Engineer: The target is a bacterial ferrous iron transporter FeoA-like domain-containing protein: MKKSNITAEKQLLLKKLSMANSGDEGRIVSVHGDNRFLSRITSMGLTIGSAINVIQNENKRPILVHARDTMIAINRKECEKILLEVMEK

The starting binder is this nanobody: QVQLQESGGGLVQAGGSLRLSCAASGNIGSINIMGWYRQAPGKERELVAGIGSAGITTYADSVKGRFTISRDNAKNTVYLQMNSLKPEDTAVYYCAVVNKVNLDFGEGADYWGQGTQVTVSS

Backbone model:
Amino acid sequence: MKKSNITAEKQLLLKKLSMANSGDEGRIVSVHGDNRFLSRITSMGLTIGSAINVIQNENKRPILVHARDTMIAINRKECEKILLEVMEK
Amino acid sequence: QVQLQESGGGLVQAGGSLRLSCAASGNIGSINIMGWYRQAPGKERELVAGIGSAGITTYADSVKGRFTISRDNAKNTVYLQMNSLKPEDTAVYYCAVVNKVNLDFGEGADYWGQGTQVTVSS
Repeated sequence: MKKSNITAEKQLLLKKLSMANSGDEGRIVSVHGDNRFLSRITSMGLTIGSAINVIQNENKRPILVHARDTMIAINRKECEKILLEVMEK
Repeated sequence: QVQLQESGGGLVQAGGSLRLSCAASGNIGSINIMGWYRQAPGKERELVAGIGSAGITTYADSVKGRFTISRDNAKNTVYLQMNSLKPEDTAVYYCAVVNKVNLDFGEGADYWGQGTQVTVSS
């Protein structure tokens, strides 16, 4: 597929959470990892289909997201294991 | 190899309705986004609507409330119901699929259809 000129303020994209920008809104479409990781993510209410809002993604800090009235900080290596459908700002 | 086949375009009077369909042949994977873009003469291609396999929908502001996107995952088919059509909706409408992660700048989609003309007359 060749690149095209697209003029859109918001696009729906597939992104790793580690690459999401502040202000991105999305839903989790994939979480992979060992059972310990999956159990912890699930216990925070983060499962396939969970809506999240990316609050802050700054260098060398955990990524802050808002989900279901809860602010959650997720470390960057874990965010590499979480795939989102994201409306990019 | 994935191929996208649009149908449902045509000529319609202002205030009328059209329903576009796009079927994907081949394996697009279980995690993907299907959508519609449009390009009017002399303008850049713009997102009209998108729908992900997880159910998130997005709409351009200019079509909210008038257009509805939906999909049938068993058939890998996306639909665009276009109601209350206006002359400014006149464009070539392109079906698109995203199934790759972390696309580099400006790509928009991984697969594109050939486009179907929608013309809305006064």

Analyst: All structures and binding changes here are computed predictions, not measurements.

Engineer: The first swap is A54G in the binder's CDR2, where alanine's backbone hydrogen-bonds to target E85. True or false: this variant and the starting design, our reference, bind about equally?

Analyst: True, as predicted binding goes, so the reference stays. Glycine keeps the bond and binder G55 adds another to E85, while binder R45 loses its backbone bond to target T7. A contact made through the backbone probably has little need of alanine's methyl group.

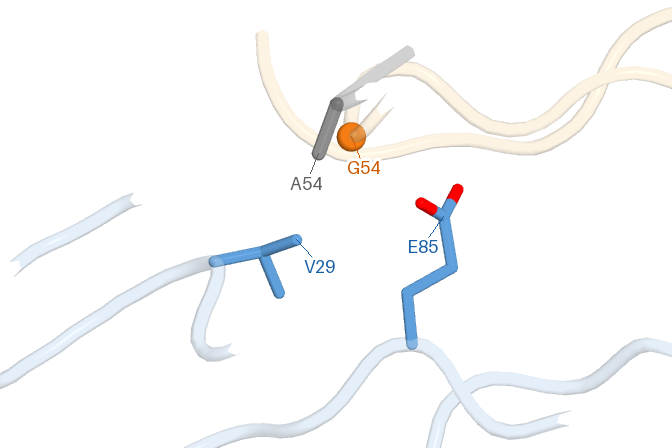
Binder swap A54G is shown with the old residue in gray, the new in orange, and target V29 and E85 in blue. In every panel, a dashed line is a polar contact in that particular model; the discussion ignores those that don't recur across predictions.

Engineer: N99 in CDR3 only grazes target L14. What is the expected outcome of N99G?

Analyst: Binding is likely to be severely impaired, and the variant has no reliable placement on the target. So faint a contact doesn't explain that. Perhaps glycine makes the loop too flexible to hold its shape.

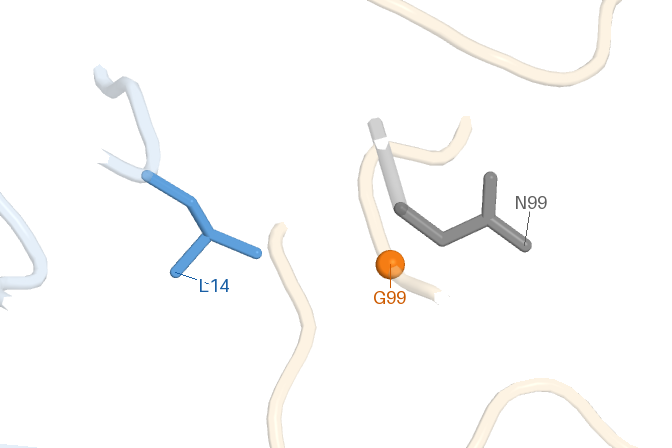
Binder swap N99G is shown beside target L14.

Engineer: A109, also in CDR3, has no lasting contact with the target. Predict how A109Y affects complex formation.

Analyst: It is predicted to be strongly disfavoured, and no convincing bound arrangement emerges. The contacts offer no reason, though a bulky aromatic ring may not fit where the loop accommodates alanine.

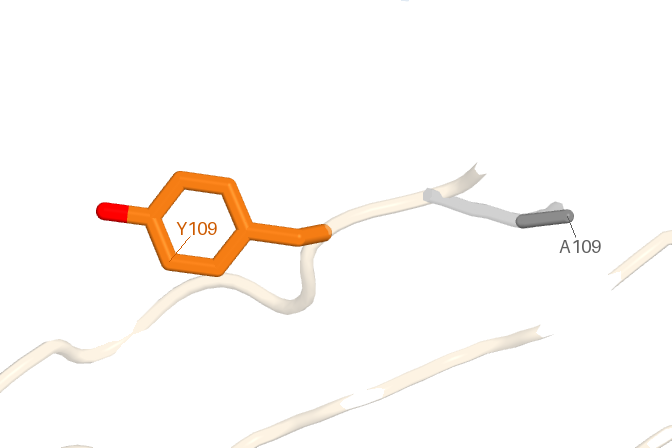
Binder swap A109Y is laid onto the reference pose, with no target residue near enough to draw.

Engineer: I33 in CDR1 rests against target L12, L13 and L14. Suppose someone swaps in I33E. Is that an upgrade?

Analyst: No, a large predicted downgrade, with no dependable picture of the complex. Pressing a charged carboxylate against this leucine-rich strand probably strips away its water without supplying a partner.

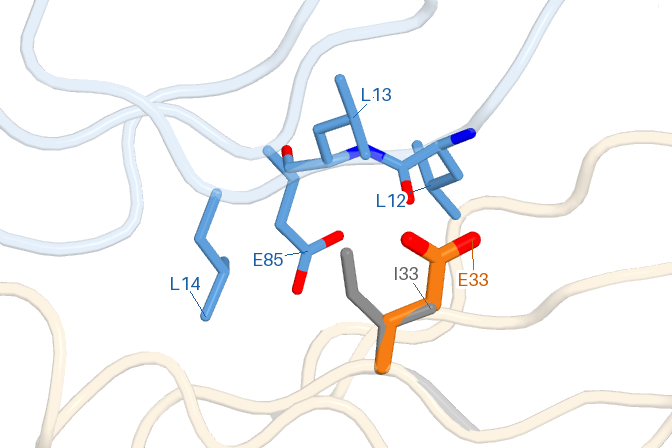
Binder swap I33E is overlaid on the reference pose with target L12, L13, L14 and E85.

Engineer: V98 in CDR3 leans on target L14. Would V98E outcompete the reference?

Analyst: No, it is expected to lose. Glutamate only brushes L14, and the binder shifts. Its L103 and F105 reach target H32 and K16, but its R45 and N102 lose their backbone bonds to target T7 and L14. Charge again seems a poor match for leucine.

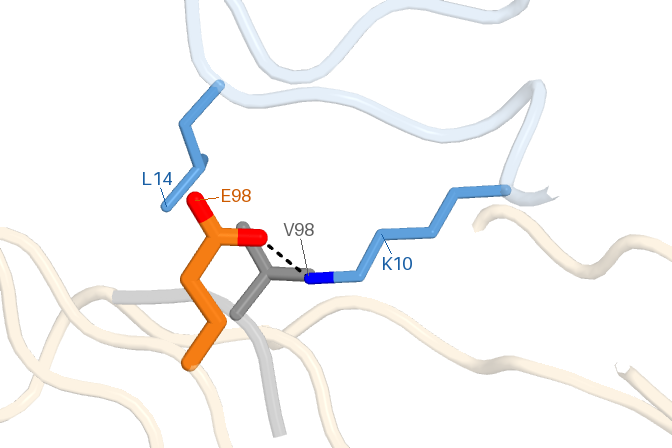
Binder swap V98E appears with target K10 and L14.

Engineer: Back at binder I33, on target L12, L13 and L14, does I33M enhance binding?

Analyst: No, it reduces predicted binding. Methionine touches the same leucines, but the pose moves: binder framework residues Y37 and W112 leave target I6, and binder R45 loses its bond to target T7. Being hydrophobic is apparently not enough, and isoleucine's stiffer, branched shape may matter.

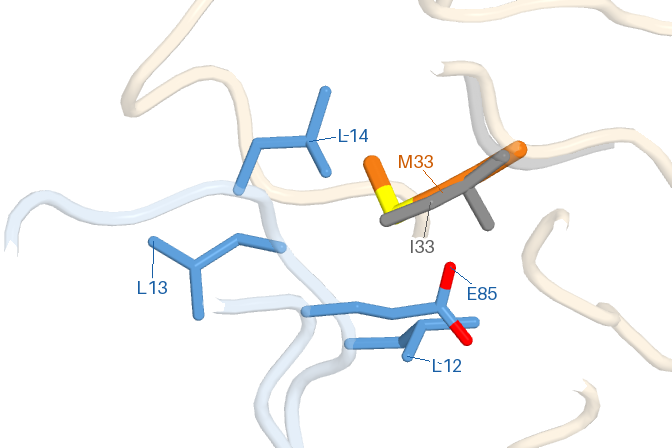
Binder swap I33M appears with target L12, L13, L14 and E85.

Engineer: I33N replaces that same leucine-facing isoleucine. The claim is that variant and reference bind about equally. True or false?

Analyst: False; the variant is predicted to bind far worse and cannot be placed with confidence. Asparagine is neutral and fairly close in size, which suggests that polarity is costly here even without a charge.

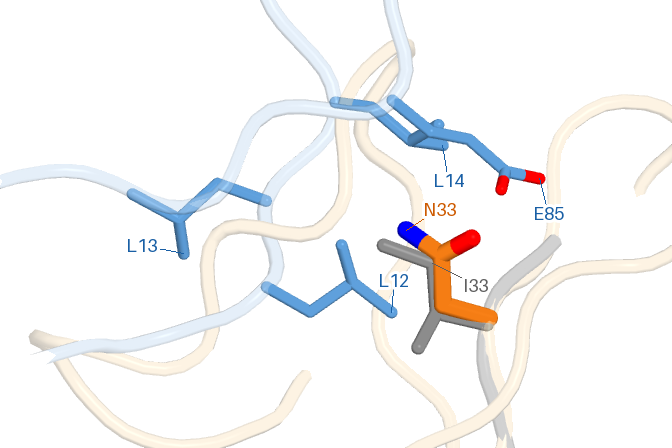
Binder swap I33N is laid onto the reference pose beside target L12, L13, L14 and E85.

Engineer: D110 in CDR3 makes no consistent target contact. Report the expected outcome of D110A.

Analyst: Binding is likely impaired relative to the reference. Alanine doesn't engage the target either, so the contacts leave this unexplained. Aspartate may help support the loop from within the binder.

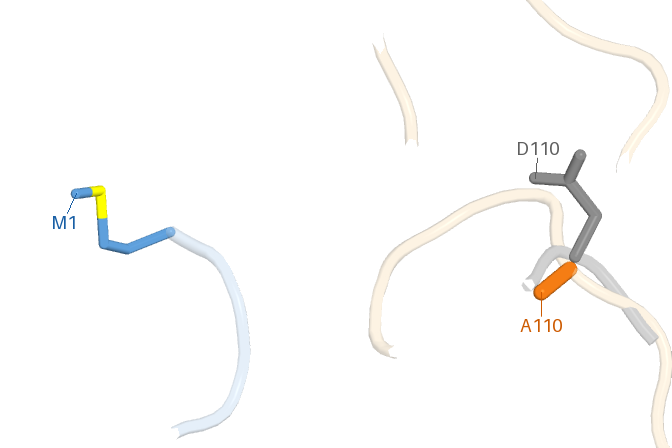
Binder swap D110A is shown with target M1.

Engineer: I33V shortens the binder side chain lying on target L12, L13 and L14. What happens to complex formation?

Analyst: It is predicted to be disfavoured. Valine keeps L12 and L14 and touches target E85, but gives up L13. It branches as isoleucine does, so the missing carbon probably leaves the patch less well covered.

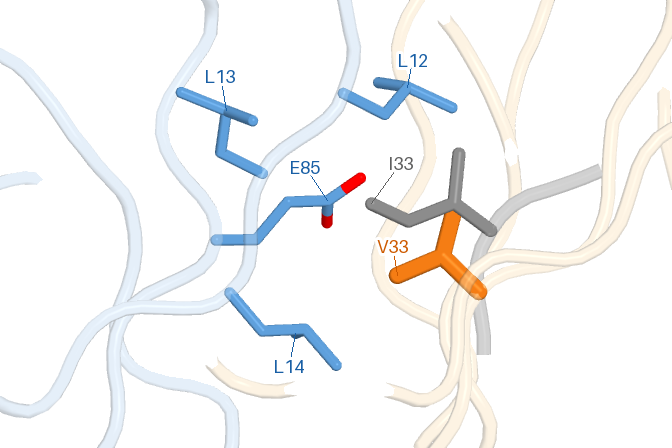
Binder swap I33V is drawn with target L12, L13, L14 and E85.

Engineer: I56 in CDR2 sits against target L12, G26, R27 and E85. Would swapping in I56M be an upgrade?

Analyst: Yes, a predicted upgrade, and it becomes the reference. On the target, methionine leaves L12, keeps the rest, reaches V86 and M87, and bonds to E85 through its backbone. The pose shifts, so binder A54 bonds to target R27 and nestles against E85, which binder G55 now bonds to as well. Binder Y37, R45 and W112 lose their hold on target I6 and T7. The longer, flexible side chain may let CDR2 settle along the target's strands, outweighing those losses.

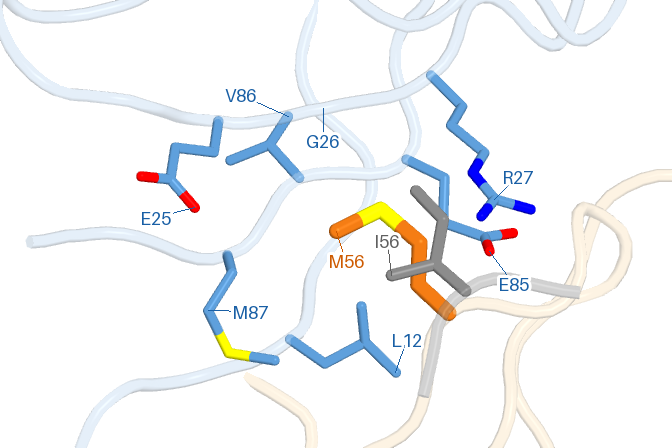
Binder swap I56M is shown among target L12, E25, G26, R27, E85, V86 and M87.

Engineer: G106 in CDR3 just skims target Q11. Would adding G106H outcompete this new reference?

Analyst: Plausibly not; they look evenly matched in the predictions, so glycine stays. Histidine finds no stable target contact. Binder V101 meets target L83, and binder D104 no longer sits near the like-charged target E88, but these changes seem to bring no net benefit.

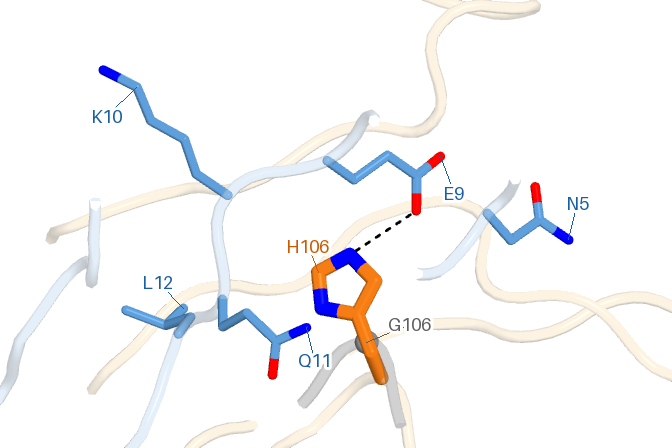
Binder swap G106H appears with target N5, E9, K10, Q11 and L12.

Engineer: S53 in CDR2 hydrogen-bonds through its backbone to target E85. Does S53V enhance binding?

Analyst: Yes, it enhances modelled binding, making S53V+I56M the reference. Valine keeps the bond. Binder Y37 regains target I6, and binder M56 adds target L12 and E25. Binder A54 loses its bond to target R27, and binder D104 parts from target Q11 and E88. The benefit looks indirect, perhaps because branched valine restricts the loop to a suitable shape.

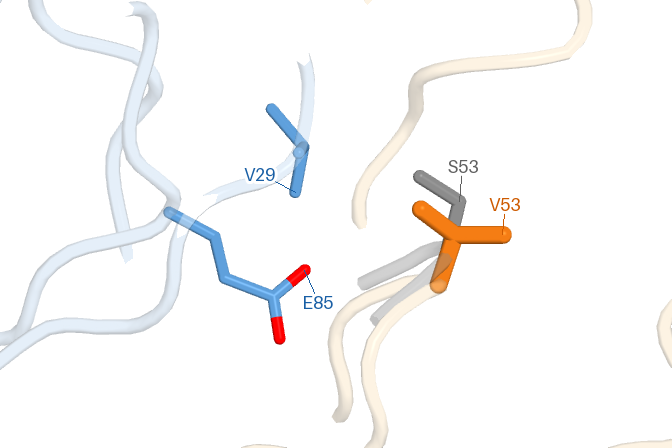
Binder swap S53V is shown beside target V29 and E85.

Engineer: Next door, binder G52 lightly touches target L12 and E85. True or false: G52R binds about as well as the reference?

Analyst: False; computed binding is far worse, with no trustworthy pose. Glycine probably occupies a spot too cramped for a long, charged side chain, even with an acidic partner nearby.

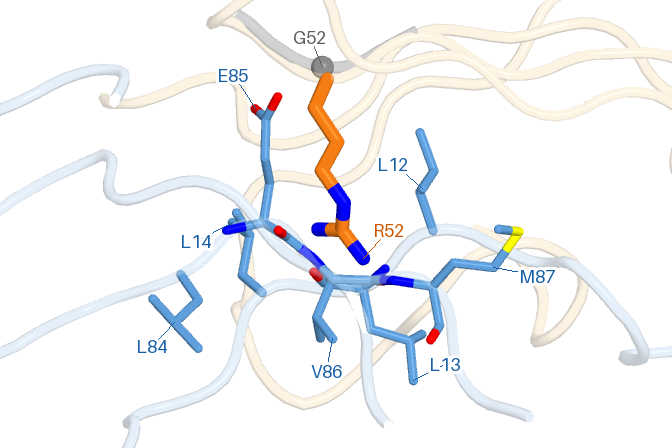
Binder swap G52R is overlaid on the reference pose amid target L12 to L14 and L84 to M87.

Engineer: Binder V53 has that backbone bond to target E85. What outcome is expected for V53N?

Analyst: Binding is likely impaired, although the bond survives. Binder D104 touches target Q11 and binder F105 pairs backbones with target L12, but binder Y37, A54 and M56 lose packing against target I6, E85 and L12, respectively. Asparagine, like serine, may shape CDR2 less well than valine.

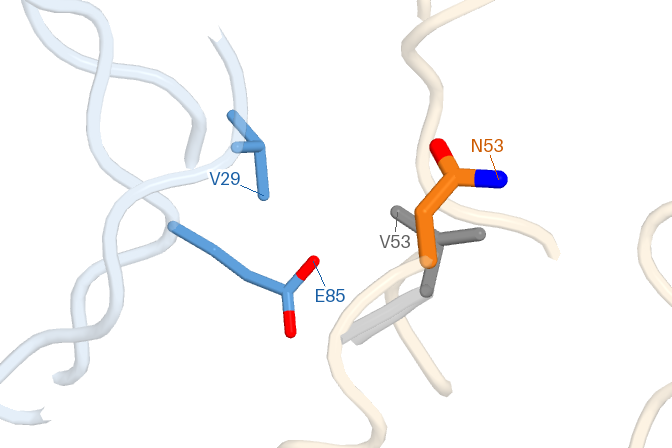
Binder swap V53N is drawn with target V29 and E85.

Engineer: In the reference, D104 in CDR3 has no persistent target contact. Predict the effect of D104R on complex formation.

Analyst: It is predicted to be favoured, and the swap joins the reference. Arginine hydrogen-bonds to target Q11, lies along Q11 and L13, and forms a salt bridge with target E88. Binder V101 gains target L14, and binder F105 pairs backbones with target L12. Binder Y37 releases target I6, and binder M56 releases target L12 and E25. Arginine probably suits this site through both reach and charge, attracting a glutamate that aspartate would repel.

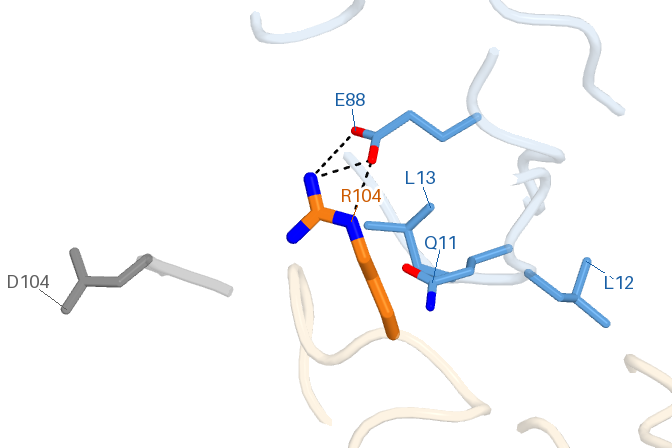
Binder swap D104R is shown with target Q11, L12, L13 and E88, the old binder laid onto the new pose.

Engineer: Suppose V53R now replaces the binder valine whose backbone bonds to target E85. An upgrade?

Analyst: No, a predicted downgrade. The backbone bond remains and no salt bridge appears, so the contacts don't account for the drop. It fits the idea that compact valine helps through loop shape.

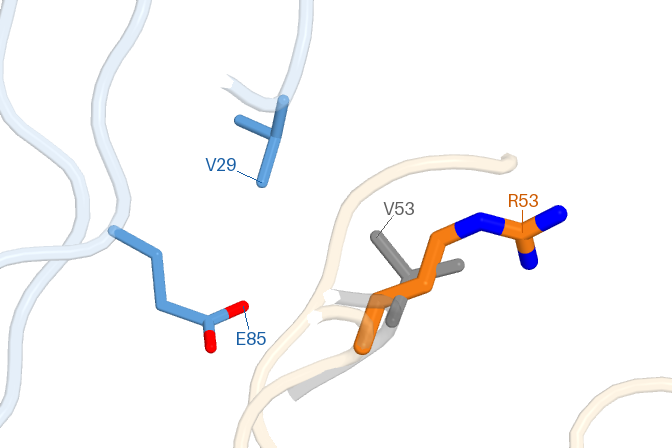
Binder swap V53R appears beside target V29 and E85.

Engineer: Binder I33 still covers target L12, L13 and L14. Would I33T outcompete the reference?

Analyst: No, it is expected to lose. Threonine retains only L12. It is branched too, but shorter, and its hydroxyl probably suits the leucines poorly.

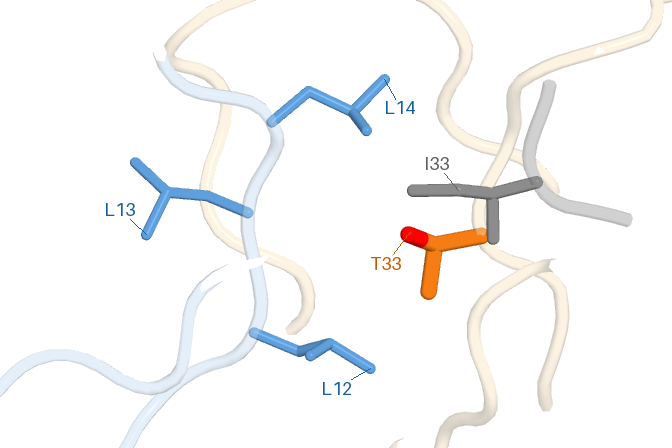
Binder swap I33T is shown against target L12, L13 and L14.

Engineer: Which design ranks highest across these steps?

Analyst: S53V+I56M+D104R, which has a confidently modelled interface and is predicted to bind far better than the start. Its sequence is: QVQLQESGGGLVQAGGSLRLSCAASGNIGSINIMGWYRQAPGKERELVAGIGVAGMTTYADSVKGRFTISRDNAKNTVYLQMNSLKPEDTAVYYCAVVNKVNLRFGEGADYWGQGTQVTVSS

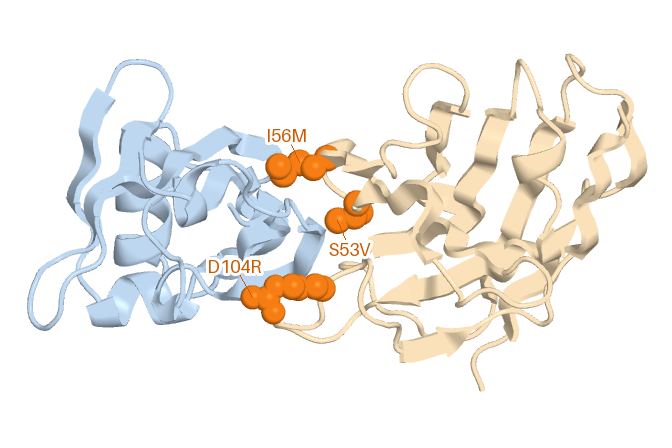
The final complex shows the target in pale blue and the binder in pale orange, with side chains that differ from the start as orange spheres.

Engineer: So what does this target want from a binder?

Analyst: The predictions favour hydrophobic cover for target L12 to L14, supplied by binder I31, I33 and V101, with backbone pairing from binder N102 and F105. At binder position 33, isoleucine beats every alternative tried.

Around target E85, they favour backbone hydrogen bonds from binder residues 53 to 56, with compact valine at 53 and flexible methionine at 56 reaching target V86 and M87. At binder position 104, they favour a long, positive side chain that meets target Q11 and E88.

On the binder, they argue against polarity at 33, negative charge at 98, asparagine or arginine at 53, and bulk at 52 or 109. They also favour keeping binder N99 and D110, which hardly meet the target but may hold CDR3 in shape.